Engineer: The target is a bacterial thioredoxin-dependent peroxiredoxin.

Target sequence: MSLHEKLSQLNAEIIAALPAESVTVMREQTQRLRESRIVASAPKTGDRLKDFHLPNHLGEMRSLAALRERGPVVVTFYRGGWCPYCNLELRAYQAVLPEIKTAGATLVAITPELPDASLTTSEKNELEFEILTDAHADYTRKLGLVFTLPEPLRPIYQGLGINLEEHNGEGQFDLPLAATFVVDIDGAIASAFVDADYTSRAEPTDVVEVLQSLVKQNA

Starting nanobody, numbered sequentially along the chain: QVQLVESGGGLVQAGDSLRLACAASGITLSRATVGWFRQAPGKEREYIARIYAGSDETYYADSVKGRYTISRDNAKNTAYLQMNSLKPEDTANYYCAALFFERDDGVYEFKVYWGQGTQVTVSS

Here is the predicted structure of the unmutated complex.
């Protein structure tokens, strides 16, 4: 079953479990985000992805430039371990991680969650790729991929037991869009997925196909 | 260990009523949305009724609206489906399910737990 099919099934189950009023608010806020045109200004295929310098859970700094010296880089943005759609996505990437590595690529995930929360996400999902902390979403914002959690959604999140400030830090309500980039060794984006719909994610097998294409071109 | 046990099924005549029960252990049903599903032989499973966590707001599929009533007794940790004016078309295996968010150290999983089903047969 594809990640898209798993996400669709998960979304149907979650919607069935939530009051209709809450589902209506959630759908309305996603539609407002689509209408904001935030996706139109996001990085695209052919652009150069801005460099980052971000720590992993051990405090070790990673940069896109250094990672590119070893091969193409898959950069995927996720909201947090509190997001069941994100956990499905991260596990789906773990399932194709051997194919990503065989293609000579490195996978990193970027999140505004604090390092302790990112470590918990990594351990609970049994991830073997690095998660990098983008404190206050500063790097993600430079890419134009940040939105602030709308006020109508905050009581809904609280009712689900989600305290964003506990995950991201005091005063932090900024979240990334769902986004995944395949970056070639020269820094150019070979493939871009960006969506305002938080239930939608790039298909990891499509990412592997892009990487396999790059191997042919670079050979 | 989570367990949902349905009871109250059986063979009845068209026009009769039945009350199904779904007794839960290992979870607190008041924290879950409880759903009733049915599946007739050779057909897809149909989501026919639900009662939402917290609010006790209800939903019914058009096929059963006005004839079925879902309820919950939190003290008994049991959900019920009252089925009135039964028709031969209501013949199916009936399942309850508990739908809720499970939280584990800040990692959230959505879970669905199923009962094993109880058969309802409506003869003309």
């Amino acid at each position: 079953m594809s990640l898209h099919e798993k996400l669709s099934q998960l979304n149907a189950e979650i919607i069935a479990a939530l009051p209709a009023e809450s589902v209506t608010v959630m759908r309305e806020q996603t539609q407002r985000l689509r209408e904001s045109r935030i996706v139109a200004s996001a990085p695209k295929t052919g652009d150069r992805l801005k460099d980052f310098h971000l720590p992993n859970h051990l405090g070790e700094m990673r940069s896109l430039a250094a990672l590119r010296e070893r091969g193409p880089v898959v950069v995927t943005f996720y909201r947090g371990g509190w997001c069941p759609y994100c956990n499905l996505e991260l596990r789906a990437y773990q399932a194709v991680l051997p194919e990503i590595k065989t293609a000579g690529a490195t996978l990193v995930a970027i999140t505004p969650e604090l390092p302790d929360a990112s470590l918990t996400t990594s351990e609970k999902n049994e991830l073997e790729f690095e998660i990098l902390t983008d404190a206050h979403a500063d790097y993600t914002r430079k890419l134009g991929l940040v939105f602030t959690l709308p006020e109508p959604l905050r009581p809904i999140y609280q009712g689900l037991g989600i305290n964003l400030e506990e995950h991201n830090g005091e005063g932090q309500f900024d979240l990334p869009l769902a986004a995944t980039f395949v970056v070639d060794i020269d820094g150019a984006i070979a493939s871009a997925f960006v969506d305002a719909d938080y239930t939608s994610r790039a298909e990891p097998t499509d990412v592997v196909e892009v990487l396999q294409s790059l191997v042919k071109q670079n050979a | 260990q989570v367990q949902l046990v349905e009871s109250g099924g059986g063979l009845v005549q068209a026009g009769d009523s039945l009350r199904l029960a779904c007794a839960a252990s290992g979870i607190t049903l008041s924290r879950a949305t409880v759903g009733w599903f049915r599946q007739a032989p050779g057909k897809e499973r149909e989501y026919i009724a639900r009662i939402y966590a917290g609010s006790d707001e209800t939903y019914y599929a058009d096929s059963v609206k006005g004839r079925y009533t879902i309820s919950r007794d939190n003290a008994k940790n049991t959900a019920y489906l009252q089925m009135n004016s039964l028709k031969p078309e209501d013949t199916a295996n009936y399942y309850c399910a508990a739908l809720f968010f499970e939280r584990d150290d800040g990692v959230y999983e959505f879970k669905v737990y199923w009962g094993q089903g109880t058969q309802v047969t409506v003869s003309s």

Analyst: All structures and outcomes here are computed, not measured.

Engineer: What does F101M+R103K do in the nanobody's CDR3?

Analyst: It is predicted to improve binding and becomes the parent sequence. Met101 keeps phenylalanine's contacts with target Pro84 and Leu160 but leaves Ile14. Lys103 hydrogen-bonds to the backbone of target Gly161, where arginine bonds to that of Leu160. The flexible methionine or the shifted bond may help, but this trial cannot separate them.

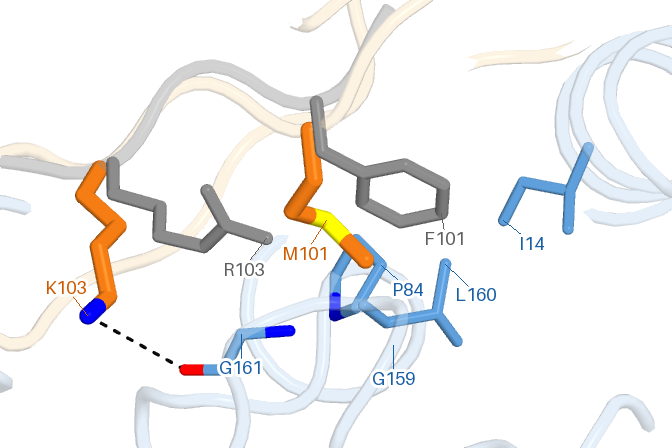
F101M+R103K near target Ile14, Pro84, Leu160 and Gly161, with old side chains gray, new ones orange and target residues blue. Only one of the repeated predictions is pictured each time, with dashes for its possible hydrogen bonds; the text counts only contacts that most of the models share.

Engineer: And G106K, in the same loop?

Analyst: This outperforms in silico and is carried forward. Glycine only grazes the target, whereas lysine forms a salt bridge with target Asp116, lies against Ala117 and His167, and hydrogen-bonds to the Glu166 backbone. Binder Tyr108 also gains a hydrogen bond to His167. A long, positive side chain appears to reach an unused acidic partner.

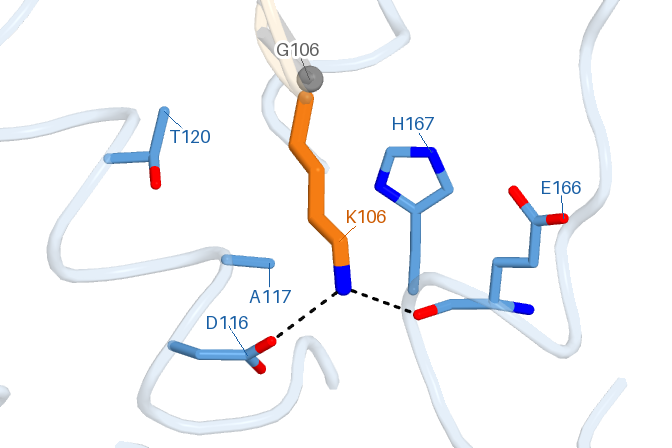
G106K with target Asp116, Ala117, Glu166 and His167.

Engineer: How does L99A+F110W fare, also in CDR3?

Analyst: It is a better predicted binder, so both substitutions join the parent sequence. Leu99 rests on target Ala16 and Ala17, while alanine only brushes Ala17. Trp110 keeps phenylalanine's contacts with the target helix at Leu10, Glu13, Ile14 and Ala17, and adds Leu160. The larger ring may cover this mostly hydrophobic patch better, perhaps with room freed by alanine.

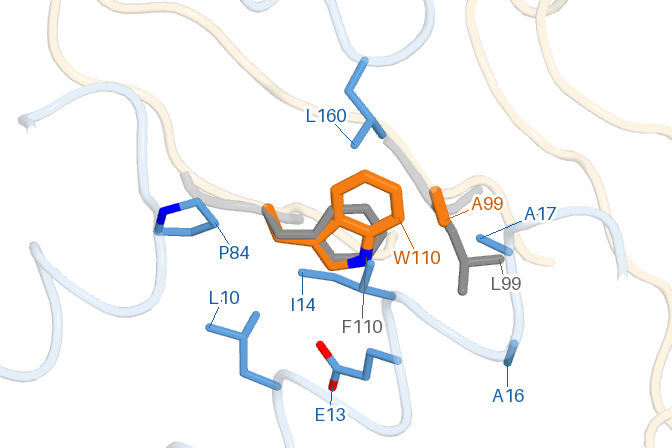
L99A+F110W with target Leu10, Glu13, Ile14, Ala17 and Leu160.

Engineer: What about Y52L in CDR2?

Analyst: It is a far poorer predicted binder. Leucine touches the same target residues as tyrosine: Ala17, Leu18 and Pro19. Binder Tyr59 gains a hydrogen bond to the target's Ala20 backbone, but Tyr47, Glu57 and Trp110 lose contact with target Ala16, Pro19 and Leu160, respectively. The flat ring may seat this edge of the interface in a way branched leucine cannot.

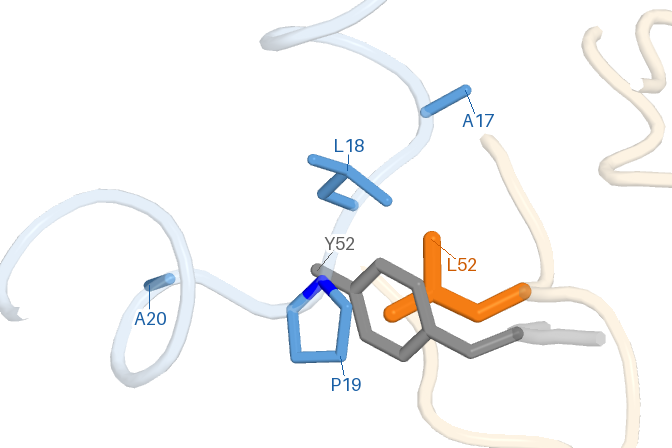
Y52L with target Ala17, Leu18 and Pro19.

Engineer: Back in CDR3, what happens with M101I+W110F?

Analyst: The pair underperforms in silico. Ile101 touches target Leu160 instead of Pro84, while Phe110 keeps the helix contacts but trades Leu160 for Pro84. The two positions swap partners, and the branched chain and smaller ring may fill the space less well.

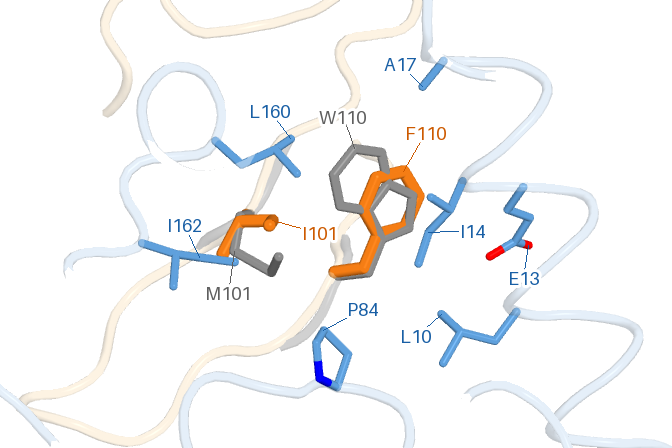
M101I+W110F with target Ile14, Pro84 and Leu160.

Engineer: And K106R+W110K?

Analyst: It is predicted to impair binding severely. No reliable binding arrangement emerges, so the new contacts are unknown. Arginine preserves the charge at 106, while Lys110 puts a charge where tryptophan covers target Leu10 and Ile14. That makes W110K the likelier cause, though neither substitution is tested alone.

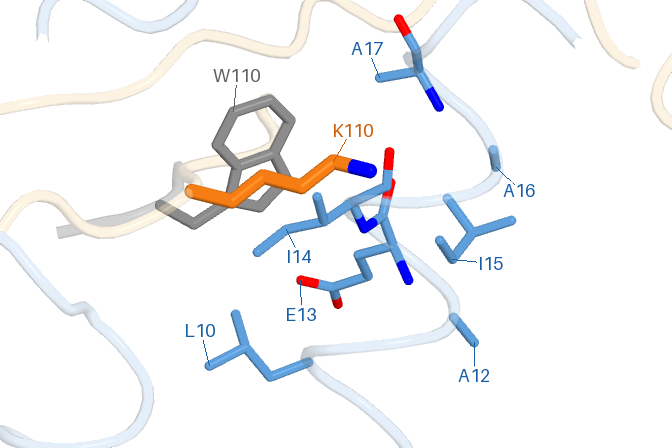
W110K laid onto the parent sequence's pose, with target Leu10, Glu13, Ile14 and Ala17.

Engineer: What comes of D105N+V112T in CDR3?

Analyst: Predicted binding is about the same, so the parent sequence stays. Asn105 sits against target Thr120 as aspartate does, suggesting the charge is dispensable. Thr112 has less contact with target Glu13 than valine has. Binder Trp110 also loses Glu13 and Leu160, so those contacts alone seem not to explain its value.

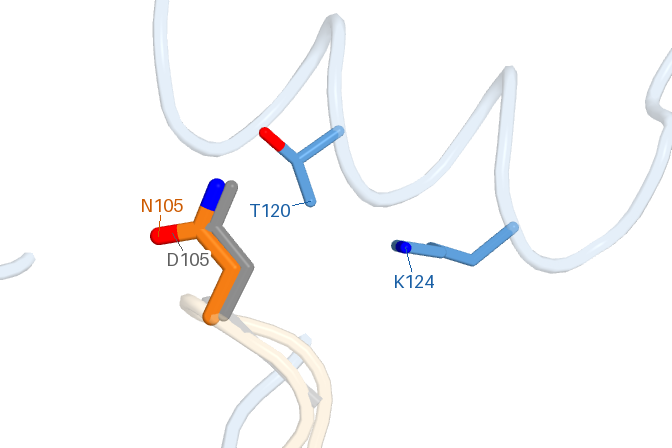
D105N with target Thr120 and Lys124.

Engineer: How about R50Q+K103T, spanning CDR2 and CDR3?

Analyst: That gives a poorer predicted binder. Gln50 retains arginine's hydrogen bond to the target's Ala16 backbone, but Thr103 makes no lasting contact, apparently too short to reach Gly161 as lysine does. Binder Tyr108 bonds to the Gly161 backbone instead of His167, and Tyr47 leaves target Ala16. Shortening 103 is a plausible cause, though not an isolated one.

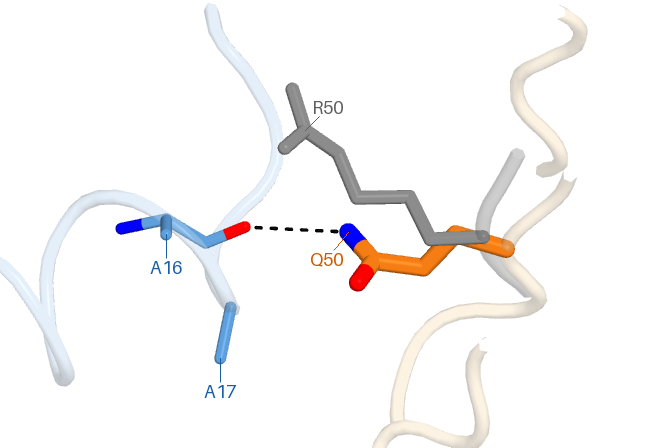
R50Q with target Ala16 and Ala17.

Engineer: What does A99Q+D105T do in CDR3?

Analyst: It underperforms in silico by a wide margin. Gln99 presses on target Ala17, which alanine only skims, while Thr105 loosens aspartate's contact with Thr120. Binder Trp110 loses target Leu160. A polar amide may suit the nonpolar Ala17 poorly, or branched threonine may disturb the loop, but the contacts leave the size of the drop unexplained.

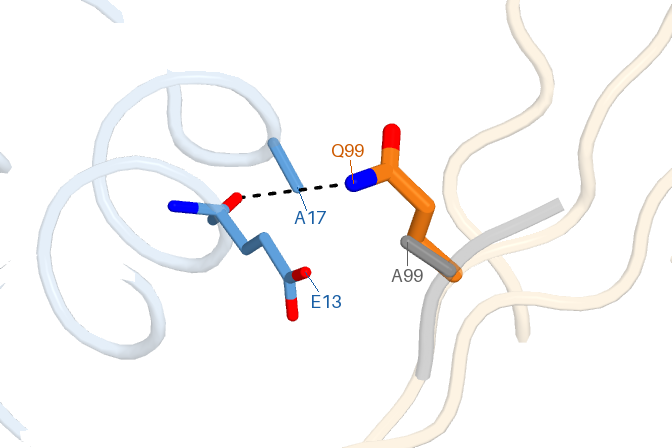
A99Q with target Glu13 and Ala17.

Engineer: And M101L+W110M?

Analyst: These substitutions are predicted to impair binding greatly. Leu101 keeps target Pro84 and adds Ile162, but Met110 holds only Leu10 and Ile14, giving up Glu13, Ala17 and Leu160. Binder Lys103 loses target Gly161, which Tyr108 picks up. Hydrophobicity alone seems insufficient at 110, where a broad ring covers more helix, although Leu101 may contribute.

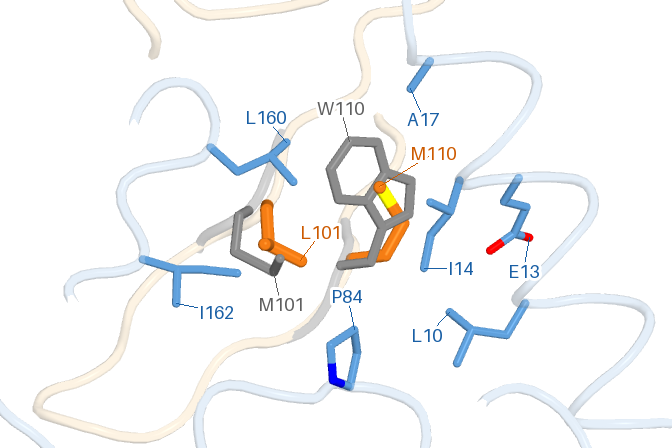
M101L+W110M with target Leu10, Ile14, Pro84 and Ile162.

Engineer: What about the single CDR3 substitution D104S?

Analyst: It performs on a par with the parent sequence in silico and is not kept. Aspartate's salt bridge and packing with target Lys124 give way to a hydrogen bond from serine. A neutral polar partner appears to serve that lysine about as well.

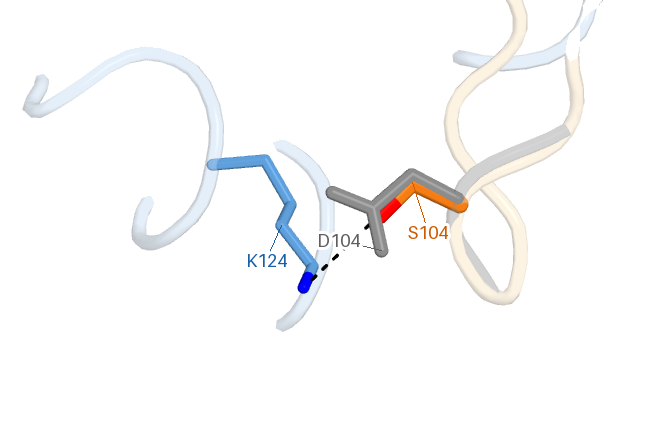
D104S with target Lys124.

Engineer: How does Y52F+Y108H compare?

Analyst: It is predicted to impair binding. Phe52 preserves the contacts with target Ala17, Leu18 and Pro19. His108 keeps its backbone hydrogen bonds to target Gly81 and Asn87 and still lies against Trp82 and Ile162, but loses both packing and hydrogen bonding with His167. Histidine's shorter reach is a likely cause, though the missing hydroxyl at 52 could also matter.

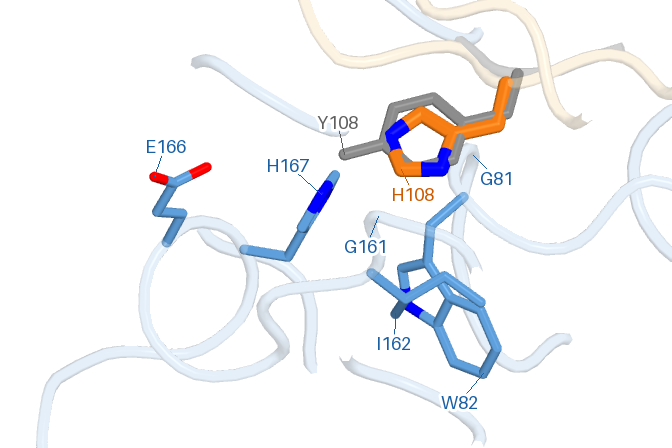
Y108H with target Gly81, Trp82, Ile162 and His167.

Engineer: What happens with K106F+Y108R?

Analyst: The result is a much poorer predicted binder, with no dependable placement on the target. Phenylalanine cannot replace lysine's salt bridge to target Asp116, and arginine removes the ring lying against Trp82 and Ile162. Either loss could unseat CDR3.

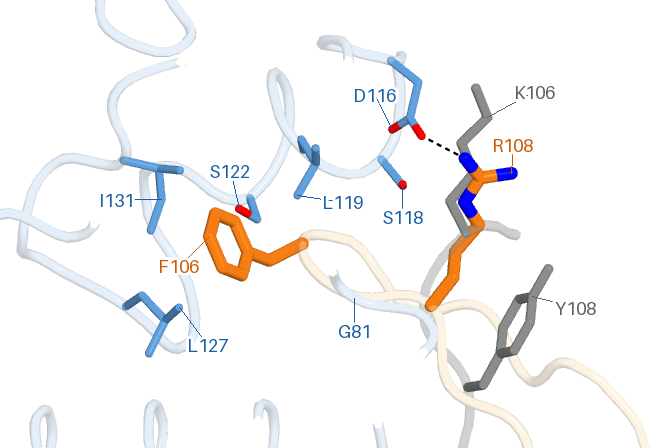
K106F+Y108R with target Gly81, Asp116 and Leu119.

Engineer: And R50K+E109R?

Analyst: It underperforms sharply in silico. Lys50 keeps the hydrogen bond to the target's Ala16 backbone. In CDR3, Glu109's salt bridge with target Arg91 is replaced by two positive charges close together. Arg109 gains hydrogen bonds to target Asn125 and the Lys124 backbone, but binder Lys106 loses its bonds to target Asp116 and Glu166. Repulsion plausibly shifts the loop, outweighing the new bonds.

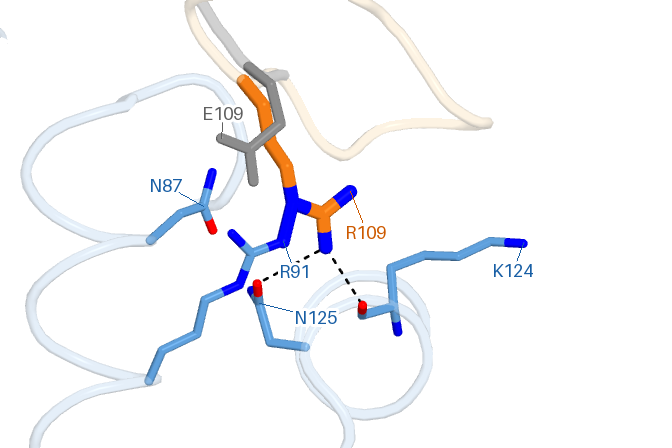
E109R with target Asn87, Arg91, Lys124 and Asn125.

Engineer: Which design is best overall?

Analyst: The one carrying L99A+F101M+R103K+G106K+F110W, a far better predicted binder than the starting nanobody.

Final sequence: QVQLVESGGGLVQAGDSLRLACAASGITLSRATVGWFRQAPGKEREYIARIYAGSDETYYADSVKGRYTISRDNAKNTAYLQMNSLKPEDTANYYCAAAFMEKDDKVYEWKVYWGQGTQVTVSS

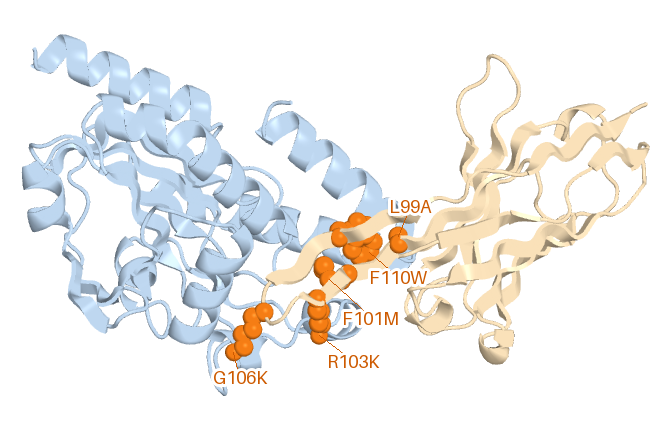
The final complex, with the target pale blue, the binder pale orange and the substituted side chains as orange spheres.

Engineer: What does this target want from a binder?

Analyst: The predictions favor an interface carried mainly by CDR3, with support from Tyr52 against target Ala17 to Pro19. The clearest single gain is lysine at binder position 106, reaching target Asp116. Paired substitutions point to tryptophan at 110 over the target's Leu10 and Ile14, tyrosine at 108 between Trp82, Ile162 and His167, and glutamate at 109 facing Arg91. They also favor alanine at 99, methionine at 101 and lysine at 103.

Serine at 104, asparagine at 105 and threonine at 112 appear tolerated. The predictions argue against replacing the rings at 52, 108 or 110 with nonaromatic side chains, shortening 103, or placing a positive charge opposite target Arg91.